The target is outer membrane protein assembly factor BamE from Vibrio cholerae serotype O1.

Target sequence: CSLLERLVYRIDINQGNYVDQQSVDQLKFGMSKDQVRFVLGSPMLVENGYPDTWYYIYHHTQGHNDPVQKNLIVKFNDGGKLVNVAGDFPAGDSFFEGVN

Starting minibinder sequence: HHHRRRRLRAILRRLNRRYRRIERSLRFLLDRLGRSPSLVIRLARIFRRLFKRIFDRLIEEEEDEENREILRIFAEGFEESFDFLIEEIRRRQ

In silico complex, binder last:
Amino acid sequence: CSLLERLVYRIDINQGNYVDQQSVDQLKFGMSKDQVRFVLGSPMLVENGYPDTWYYIYHHTQGHNDPVQKNLIVKFNDGGKLVNVAGDFPAGDSFFEGVN
Amino acid sequence: HHHRRRRLRAILRRLNRRYRRIERSLRFLLDRLGRSPSLVIRLARIFRRLFKRIFDRLIEEEEDEENREILRIFAEGFEESFDFLIEEIRRRQ
């Protein structure tokens, strides 16, 4: 691998795994799975047998520092509507205003 | 239905605000006041149990099955949030 590819790989890992409170604050109770994908991107992990629970994992390592792992859990009801966010990025107050 | 769903969301918003305050307070104890990670973890577990008791009661009292399912989802979510916080603190030891 070239040094440029290694640099792009590091950037992609950080950016592709990046979730922040600003993004989570855009989520609203009642959003569809497609709307959540638009805001957060595709989930990084969906547990087998639990298609309505999506995991987003951010992993950041600076040189010699211990890695920092942050997790976001997004949960949908049987109708595919967002009903909860959990983990290291709690729902913002506007989440509970909802979409109808 | 509108009235019950709006009341449910208000309750959940208040519980979410309390969780955020608890999280900030626990991090303050750990980061600024230098309290031991084991003490902070023990406090987090106490609050985790409190939230479980609150949700168990809310679920028991809720007559609407859809609202009960929403409550179960949030209960699990807060438990997971506390578990992630506890694990983060444990890794700092």
């Amino acid at each position: 691998c070239s040094l440029l590819e290694r640099l792009v790989y590091r950037i992609d890992i950080n950016q592709g795994n990046y979730v922040d409170q600003q993004s989570v604050d855009q989520l609203k109770f009642g959003m569809s799975k497609d709307q959540v994908r638009f805001v957060l991107g595709s989930p990084m992990l969906v547990e087998n047998g639990y298609p309505d629970t999506w995991y987003y994992i951010y992993h950041h390592t600076q040189g010699h520092n211990d890695p920092v792992q942050k997790n976001l859990i997004v949960k949908f009801n049987d109708g595919g509507k967002l009903v909860n966010v959990a983990g290291d990025f709690p729902a913002g107050d506007s989440f509970f205003e909802g979409v109808n | 239905h509108h009235h019950r769903r709006r009341r449910l969301r208000a309750i959940l918003r208040r519980l979410n605000r309390r969780y955020r305050r608890i999280e900030r307070s626990l991090r303050f104890l750990l980061d600024r006041l230098g309290r031991s990670p084991s003490l902070v973890i023990r406090l987090a577990r106490i609050f985790r149990r409190l939230f479980k008791r609150i949700f168990d009661r809310l679920i028991e009292e809720e007559e609407d099955e859809e609202n009960r399912e929403i409550l179960r989802i949030f209960a699990e979510g807060f438990e997971e949030s506390f578990d992630f916080l506890i694990e983060e603190i444990r890794r700092r030891q």

Every structure here is predicted, and every binding outcome is computed from those structures rather than measured.

The first design makes two mutations in the binder's helix 3, G77I and E80Y. G77 only grazes the target's N84, while E80 lies against the target's K75 and forms a salt bridge with it. The variant is predicted to engage the target far less strongly than the starting sequence, which remains the parent sequence, the best so far and the basis for the next design. The mutant cannot be placed reliably on the target. Isoleucine may crowd a spot where glycine needs little room, and tyrosine gives up a charge pair, but the two effects cannot be separated here.

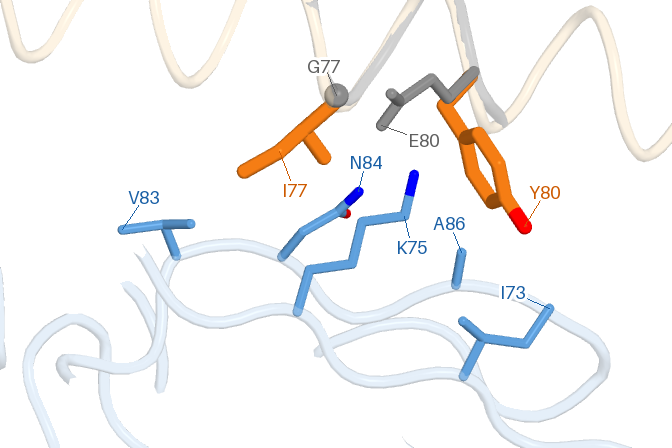
G77I and E80Y, with the parent binder laid onto the new pose, showing old side chains in gray, new ones in orange and target residues I73, K75, V83, N84 and A86 in blue. Throughout, dashed lines are the polar contacts of just the one model drawn; the description keeps to bonds found in a majority of the models.

R27H replaces a helix 1 arginine that only brushes the target's D88. The substitution is predicted to be about neutral for affinity, and the parent sequence stays. H27 has no lasting contact with the target, although contacts appear elsewhere, including a hydrogen bond from binder E80 to target N84. The arginine's charge probably contributes little from this peripheral position.

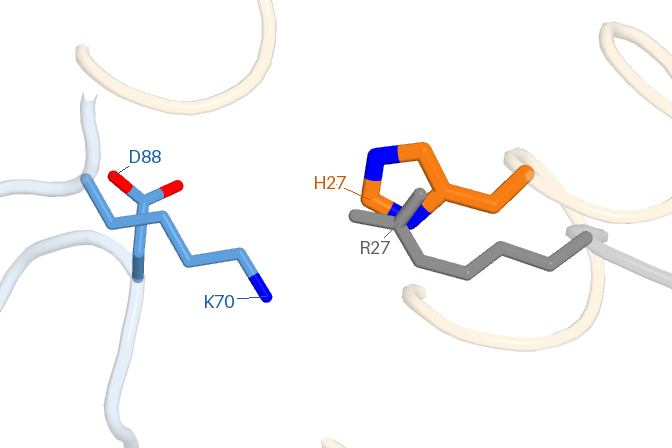
R27H beside target residues K70 and D88.

F84Q puts a polar amide in place of a helix 3 ring that rests on the target's N71, I73 and G87. With F84Q, the binder is expected to hold the target less firmly, so F84 is kept. No dependable pose emerges for the mutant. A flat, nonpolar ring likely covers this patch in a way that a flexible glutamine cannot.

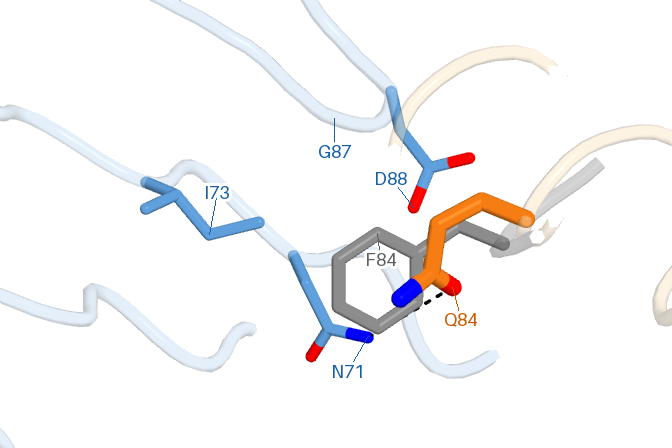
F84Q with target residues N71, I73, G87 and D88.

Also in helix 3, I73R changes a binder isoleucine that sits against the target's V83. Carrying I73R, the binder forms a modelled interaction weaker than that of the parent sequence, and the mutation is dropped. Its position on the target becomes uncertain. A valine offers nothing to compensate a charged group for the loss of surrounding water, which may make arginine a poor neighbor for it.

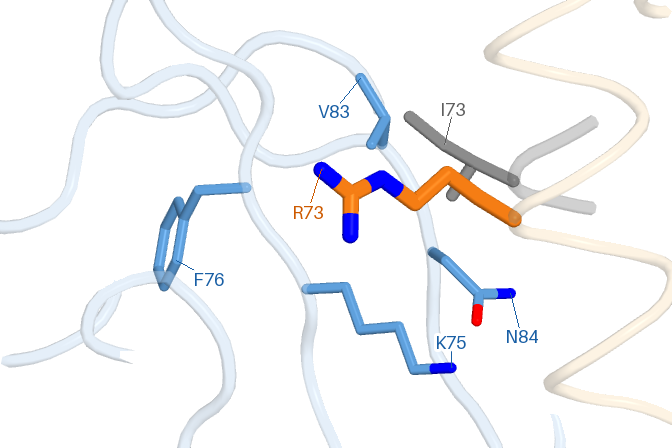
The binder's I73R near target residues K75, F76, V83 and N84.

R27Y returns to the helix 1 arginine that skims the target's D88, this time with a large aromatic side chain. In the prediction, R27Y appears to impair binding severely, so R27 stays. The mutant has no well-defined pose. Since histidine is tolerated, loss of the charge is an unlikely cause. The bulkier ring may be at fault, but the faint original contact does not explain so large an effect.

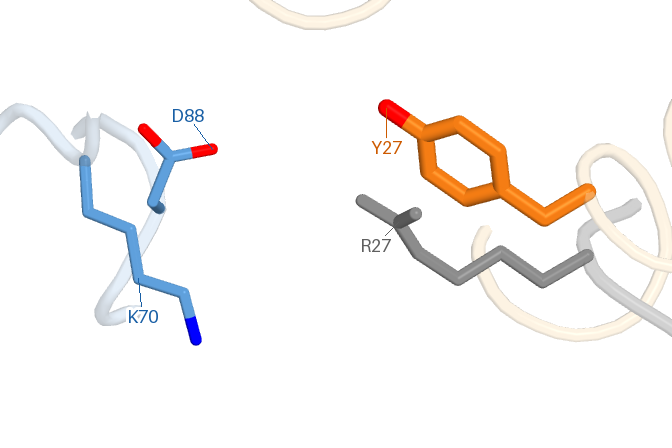
R27Y beside target residues K70 and D88.

R17K exchanges one positive residue for another in helix 1, where R17 forms a salt bridge with the target's D93. Carrying R17K, the binder is predicted to bind far worse than the parent sequence, which is retained. No reliable placement is found. Charge alone is apparently not enough, perhaps because lysine lacks arginine's reach and its broad, hydrogen-bonding guanidinium group.

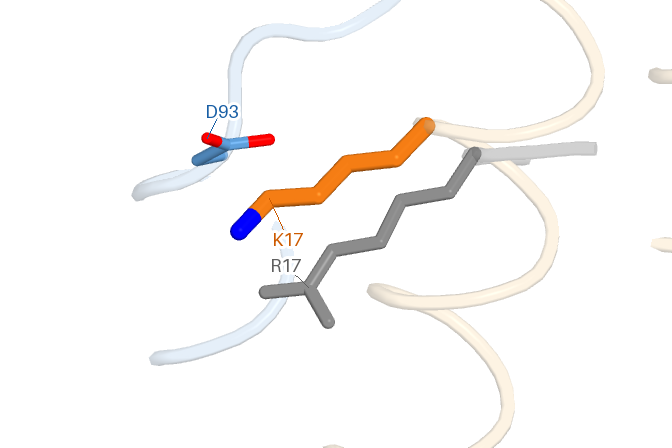
R17K and the target's D93.

One turn earlier in helix 1, R13I replaces an arginine that leans on the target's F96. The R13I variant is predicted to engage the target more strongly, and it becomes the parent sequence. I13 keeps the contact with target F96 and also touches target D93. In this pose, a compact hydrophobic side chain may fit against the aromatic ring better than a long, charged one.

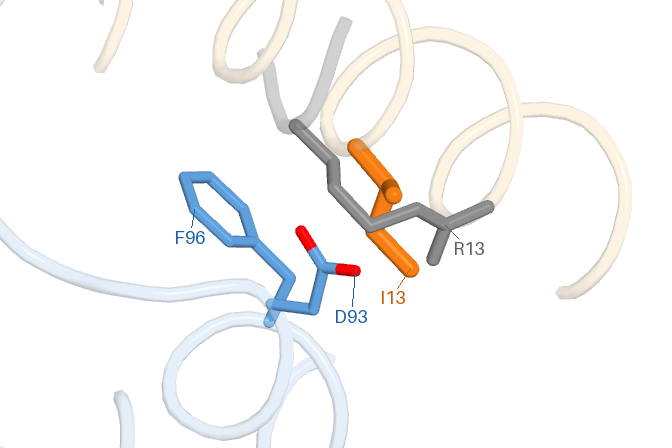
R13I with target residues D93 and F96.

E88Y removes a negative charge from helix 3, where E88 lies close to the target's similarly charged D88. The substitution probably reduces predicted affinity, and it is not kept. Y88 makes only glancing contact with target V68. Elsewhere, binder E76 gains a salt bridge with target K75, while binder I70 and F74 lose touch with target V99. Any relief from repulsion may be offset by that lost packing, with the tyrosine adding little of its own.

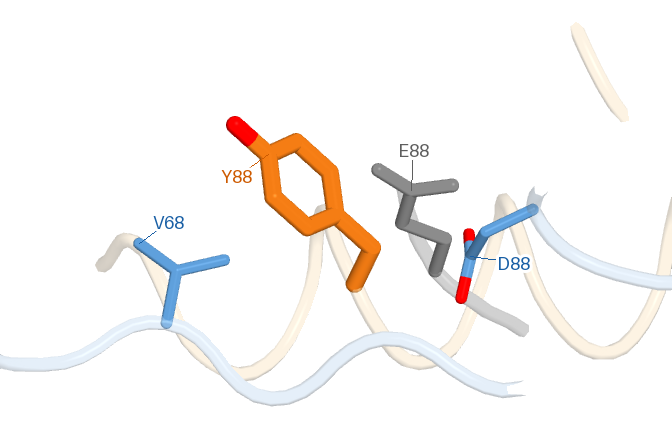
The binder's E88Y with target residues V68 and D88.

R9L alters a helix 1 arginine that, in the parent sequence, lies along the target's F96, E97 and V99 and hydrogen-bonds to the backbone of that valine. With R9L, the binder is predicted to hold the target far less firmly, so the parent sequence is unchanged. L9 still meets target F96 and E97 but no longer V99, and binder I13 loses its contact with target F96. Leucine is shorter and its side chain cannot hydrogen-bond, which plausibly loosens the grip on the target's C-terminal end in this pose.

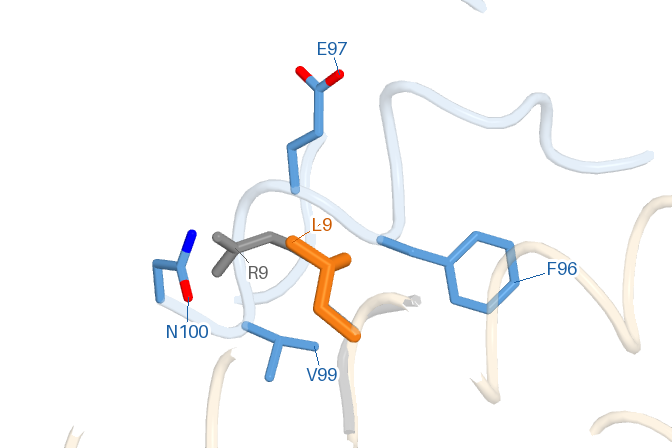
R9L with target residues F96, E97, V99 and N100.

R17E reverses the charge of the helix 1 arginine that pairs with the target's D93. Carrying R17E, the binder forms a computed interaction far weaker than that of the parent sequence, and the design is set aside. It settles into no trustworthy pose. Repulsion from the aspartate could contribute, though the lysine result suggests that losing arginine is damaging in itself.

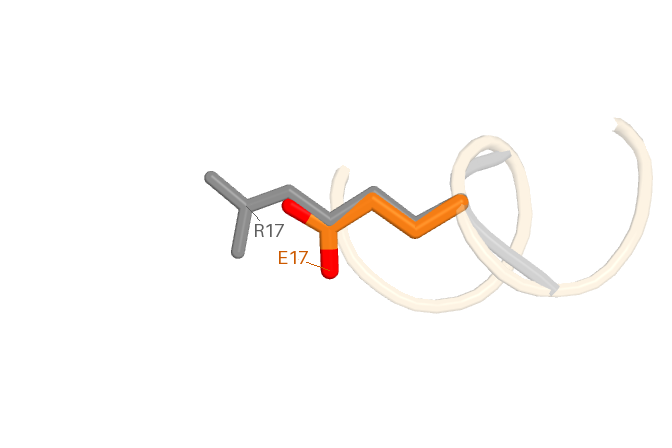
R17E, with the parent binder laid onto the new pose.

R17N puts a short, neutral amide at the same binder position, in place of the arginine bridging to target D93. R17N appears to impair modelled binding greatly, and R17 is again retained. The binder's placement is once more uncertain. Positive, negative and neutral replacements all fare badly, which suggests that this pose depends on arginine's particular combination of length, shape and charge.

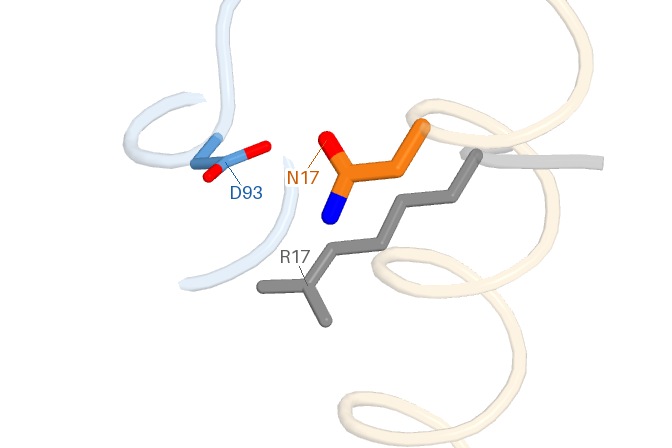
R17N and the target's D93.

The next design combines R9L in helix 1 with F74N in helix 3. R9 contacts the target's F96, E97 and V99, while F74 nestles among the target's F29, F95, F96 and V99. Carrying both mutations, the binder is predicted to bind far better, and this design, which also contains I13, becomes the parent sequence.

The pose shifts. L9 now rests on target F29, and N74 hydrogen-bonds to the target's V83 backbone and to its N84 while touching its F96. Binder R20 gains a salt bridge with target D93, binder E69 reaches target N77, and binder R5 lets go of target V99 and N100. The small amide may let helix 3 settle against the target's strand, with leucine finding a nonpolar partner in the new arrangement. R9L alone is harmful, so F74N is needed for this gain, but whether it would suffice without R9L is untested.

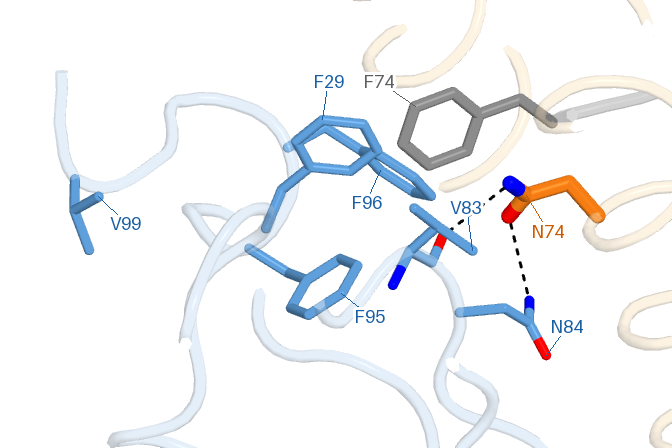
F74N with target residues F29, V83, N84, F95, F96 and V99.

I73F enlarges the helix 3 isoleucine, which now touches the target's K75, N77 and V83. The I73F variant is predicted to engage the target far less strongly than the parent sequence and is discarded. F73 touches the same residues, but binder E69 loses its contacts with target N77 and the D78 backbone, and binder N16 loses a hydrogen bond to the target's G92 backbone. The rigid ring may prop this part of the helix away from the target.

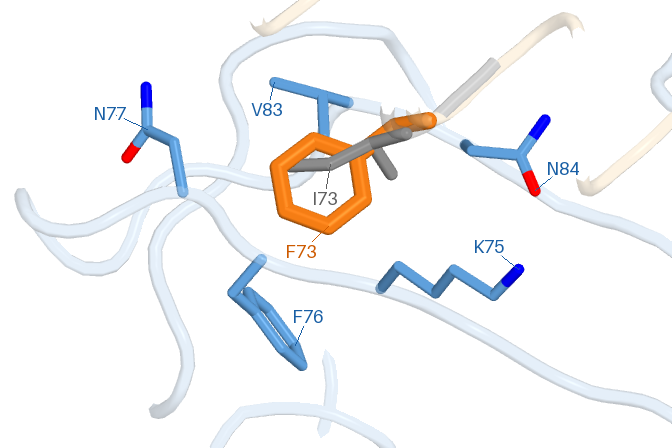
The binder's I73F with target residues K75, F76, N77, V83 and N84.

G77Q adds a side chain where the helix 3 glycine lightly brushes the target's K75, N84 and A86. The substitution sharply reduces predicted affinity, so G77 stays. The mutant cannot be positioned with any certainty. Glycine probably allows the helix to approach the target's strands closely, a reading that also fits the earlier design containing G77I. A residue can matter for the room it leaves.

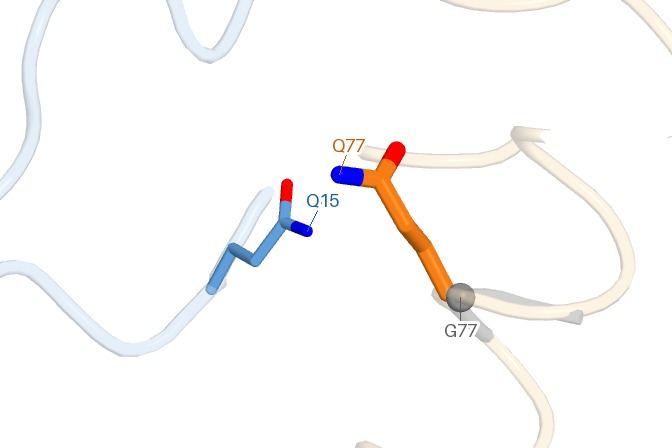
G77Q and the target's Q15, with the parent binder laid onto the new pose.

E80D shortens the helix 3 glutamate that lies on the target's I73 and forms a salt bridge with its K75. With E80D, the binder is expected to hold the target about as firmly, and the parent sequence keeps E80. D80 preserves both interactions and also touches target L4. The flexible lysine can presumably reach a carboxylate on either length of side chain.

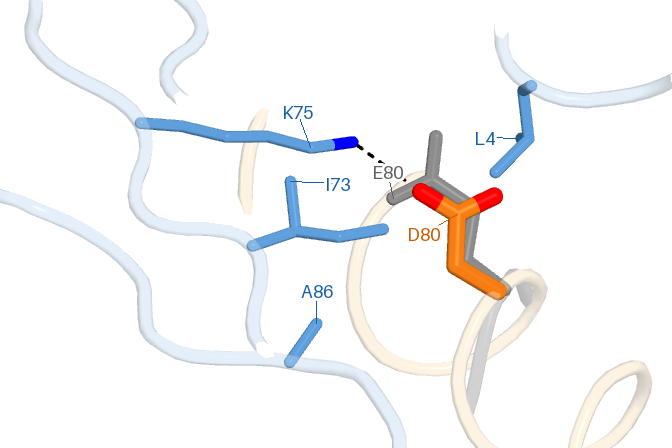
E80D with target residues L4, I73, K75 and A86.

I73L swaps the binder isoleucine facing the target's K75, N77 and V83 for its isomer. Carrying I73L, the binder forms a predicted interaction that roughly matches that of the parent sequence, so the mutation is not adopted. L73 keeps the same partners, with some contacts traded elsewhere. Together with the arginine and phenylalanine results, this points to a preference for a medium-sized aliphatic side chain, with its branching less important.

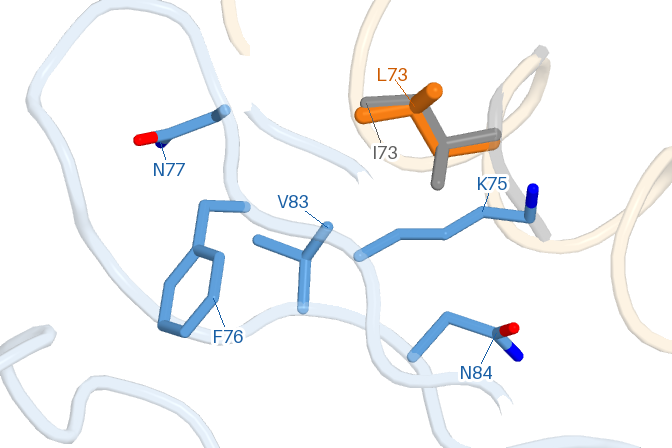
The binder's I73L with target residues K75, F76, N77, V83 and N84.

Another design pairs R5V in helix 1 with E87W in helix 3. R5 only just reaches the target's F29, and E87 has no consistent partner on the target. Together the mutations appear to impair computed binding, and neither is carried forward. V5 makes no stable contact, while W87 lies against target L4 and E5. Binder L9 gains contact with target F96, and binder N16 loses its hydrogen bond to the target's G92 backbone. Added packing evidently need not help, but the contacts do not show which mutation is responsible.

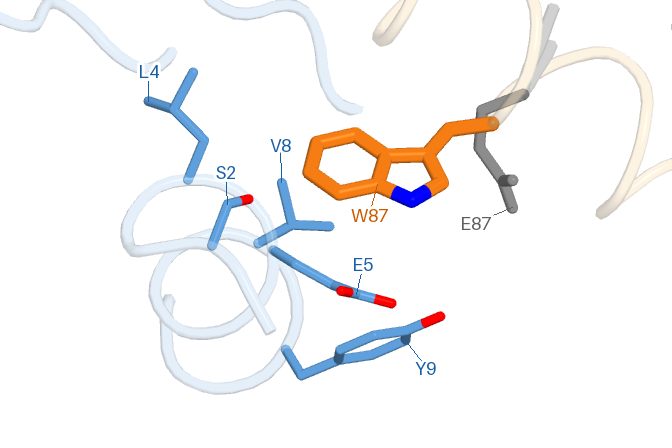
E87W with target residues S2, L4, E5, V8 and Y9.

I13R restores the original arginine in helix 1, where I13 rests on the target's F96. Carrying I13R, the binder is predicted to bind slightly better, and it becomes the parent sequence. R13 also lies against target F96, and binder Y19 gains a contact with target P90. Isoleucine no longer touches target D93 in the shifted pose, so its earlier advantage may have belonged to the old arrangement. A mutation's value can change with the sequence around it.

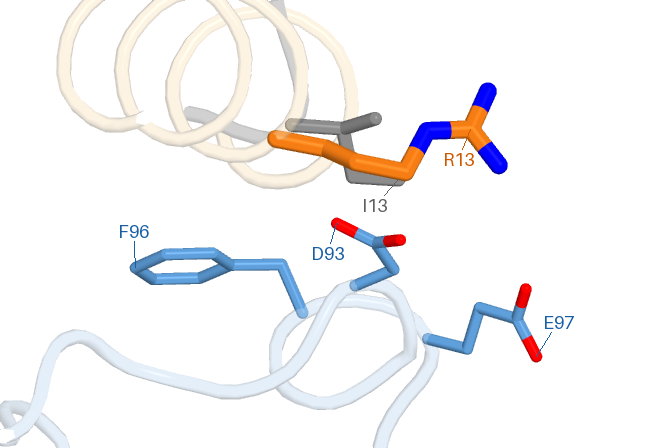
I13R with target residues D93, F96 and E97.

L12Y changes the neighboring helix 1 leucine, which also sits against the target's F96. The L12Y variant is predicted to engage the target far less strongly than the parent sequence, so L12 is kept. No convincing pose is found. Tyrosine's larger ring and polar hydroxyl probably do not fit the space that leucine fills beside the phenylalanine.

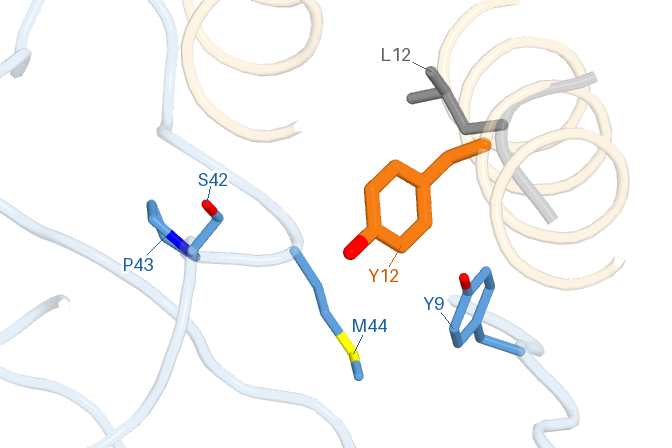
L12Y and target residues Y9, S42, P43 and M44, with the parent binder laid onto the new pose.

The best design overall is the one produced by I13R. Because position 13 has returned to arginine, it differs from the start only by R9L and F74N. It is predicted to bind far better than the starting sequence, and its interface is modelled with confidence.

Final sequence: HHHRRRRLLAILRRLNRRYRRIERSLRFLLDRLGRSPSLVIRLARIFRRLFKRIFDRLIEEEEDEENREILRINAEGFEESFDFLIEEIRRRQ

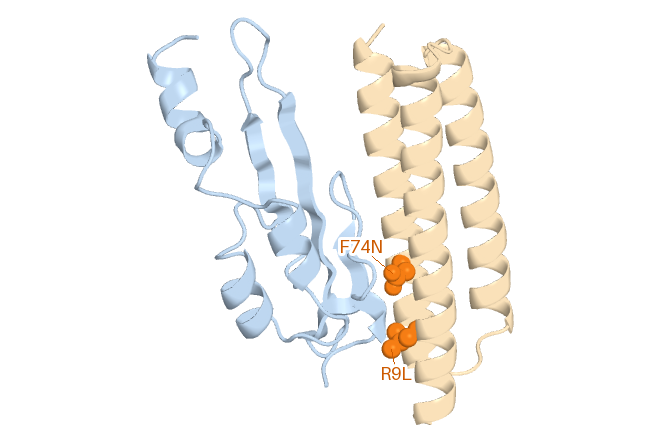
The whole final complex, with the target in pale blue, the binder in pale orange and the side chains that differ from the start as orange spheres.

Against BamE, the predictions favor a binder that covers the target's F29 and F96 and its P90 to D93 loop with helix 1, while laying helix 3 along the target's strands. On helix 1, L9 meets target F29, and L12, R13 and N16 gather around target F96, with leucine much preferred to tyrosine at position 12. Binder N16 and R20 hydrogen-bond to the target's A91 backbone, Y19 and R20 cover target P90, and R20 pairs with target D93. Arginine is strongly favored at binder position 17 in the earlier pose, although it is not among the final contacts and is untested after the shift.

On helix 3, the predictions favor asparagine at 74, in combination with L9, to hydrogen-bond with the target's V83 backbone and N84. They also favor isoleucine or leucine at 73, glycine at 77, either acidic residue at 80 opposite target K75, and phenylalanine at 84 over target N71, I73 and G87. Binder E76 and E88 add salt bridges to target K75 and K70, respectively.

The changes to avoid in the binder, by these predictions, are added bulk at 12 or 77, arginine or phenylalanine at 73, glutamine at 84, tyrosine at 27 and probably at 88, and leucine at 9 while F74 remains. The modelled interface seems to reward closely fitted side chains and well-placed polar groups more than extra hydrophobic bulk.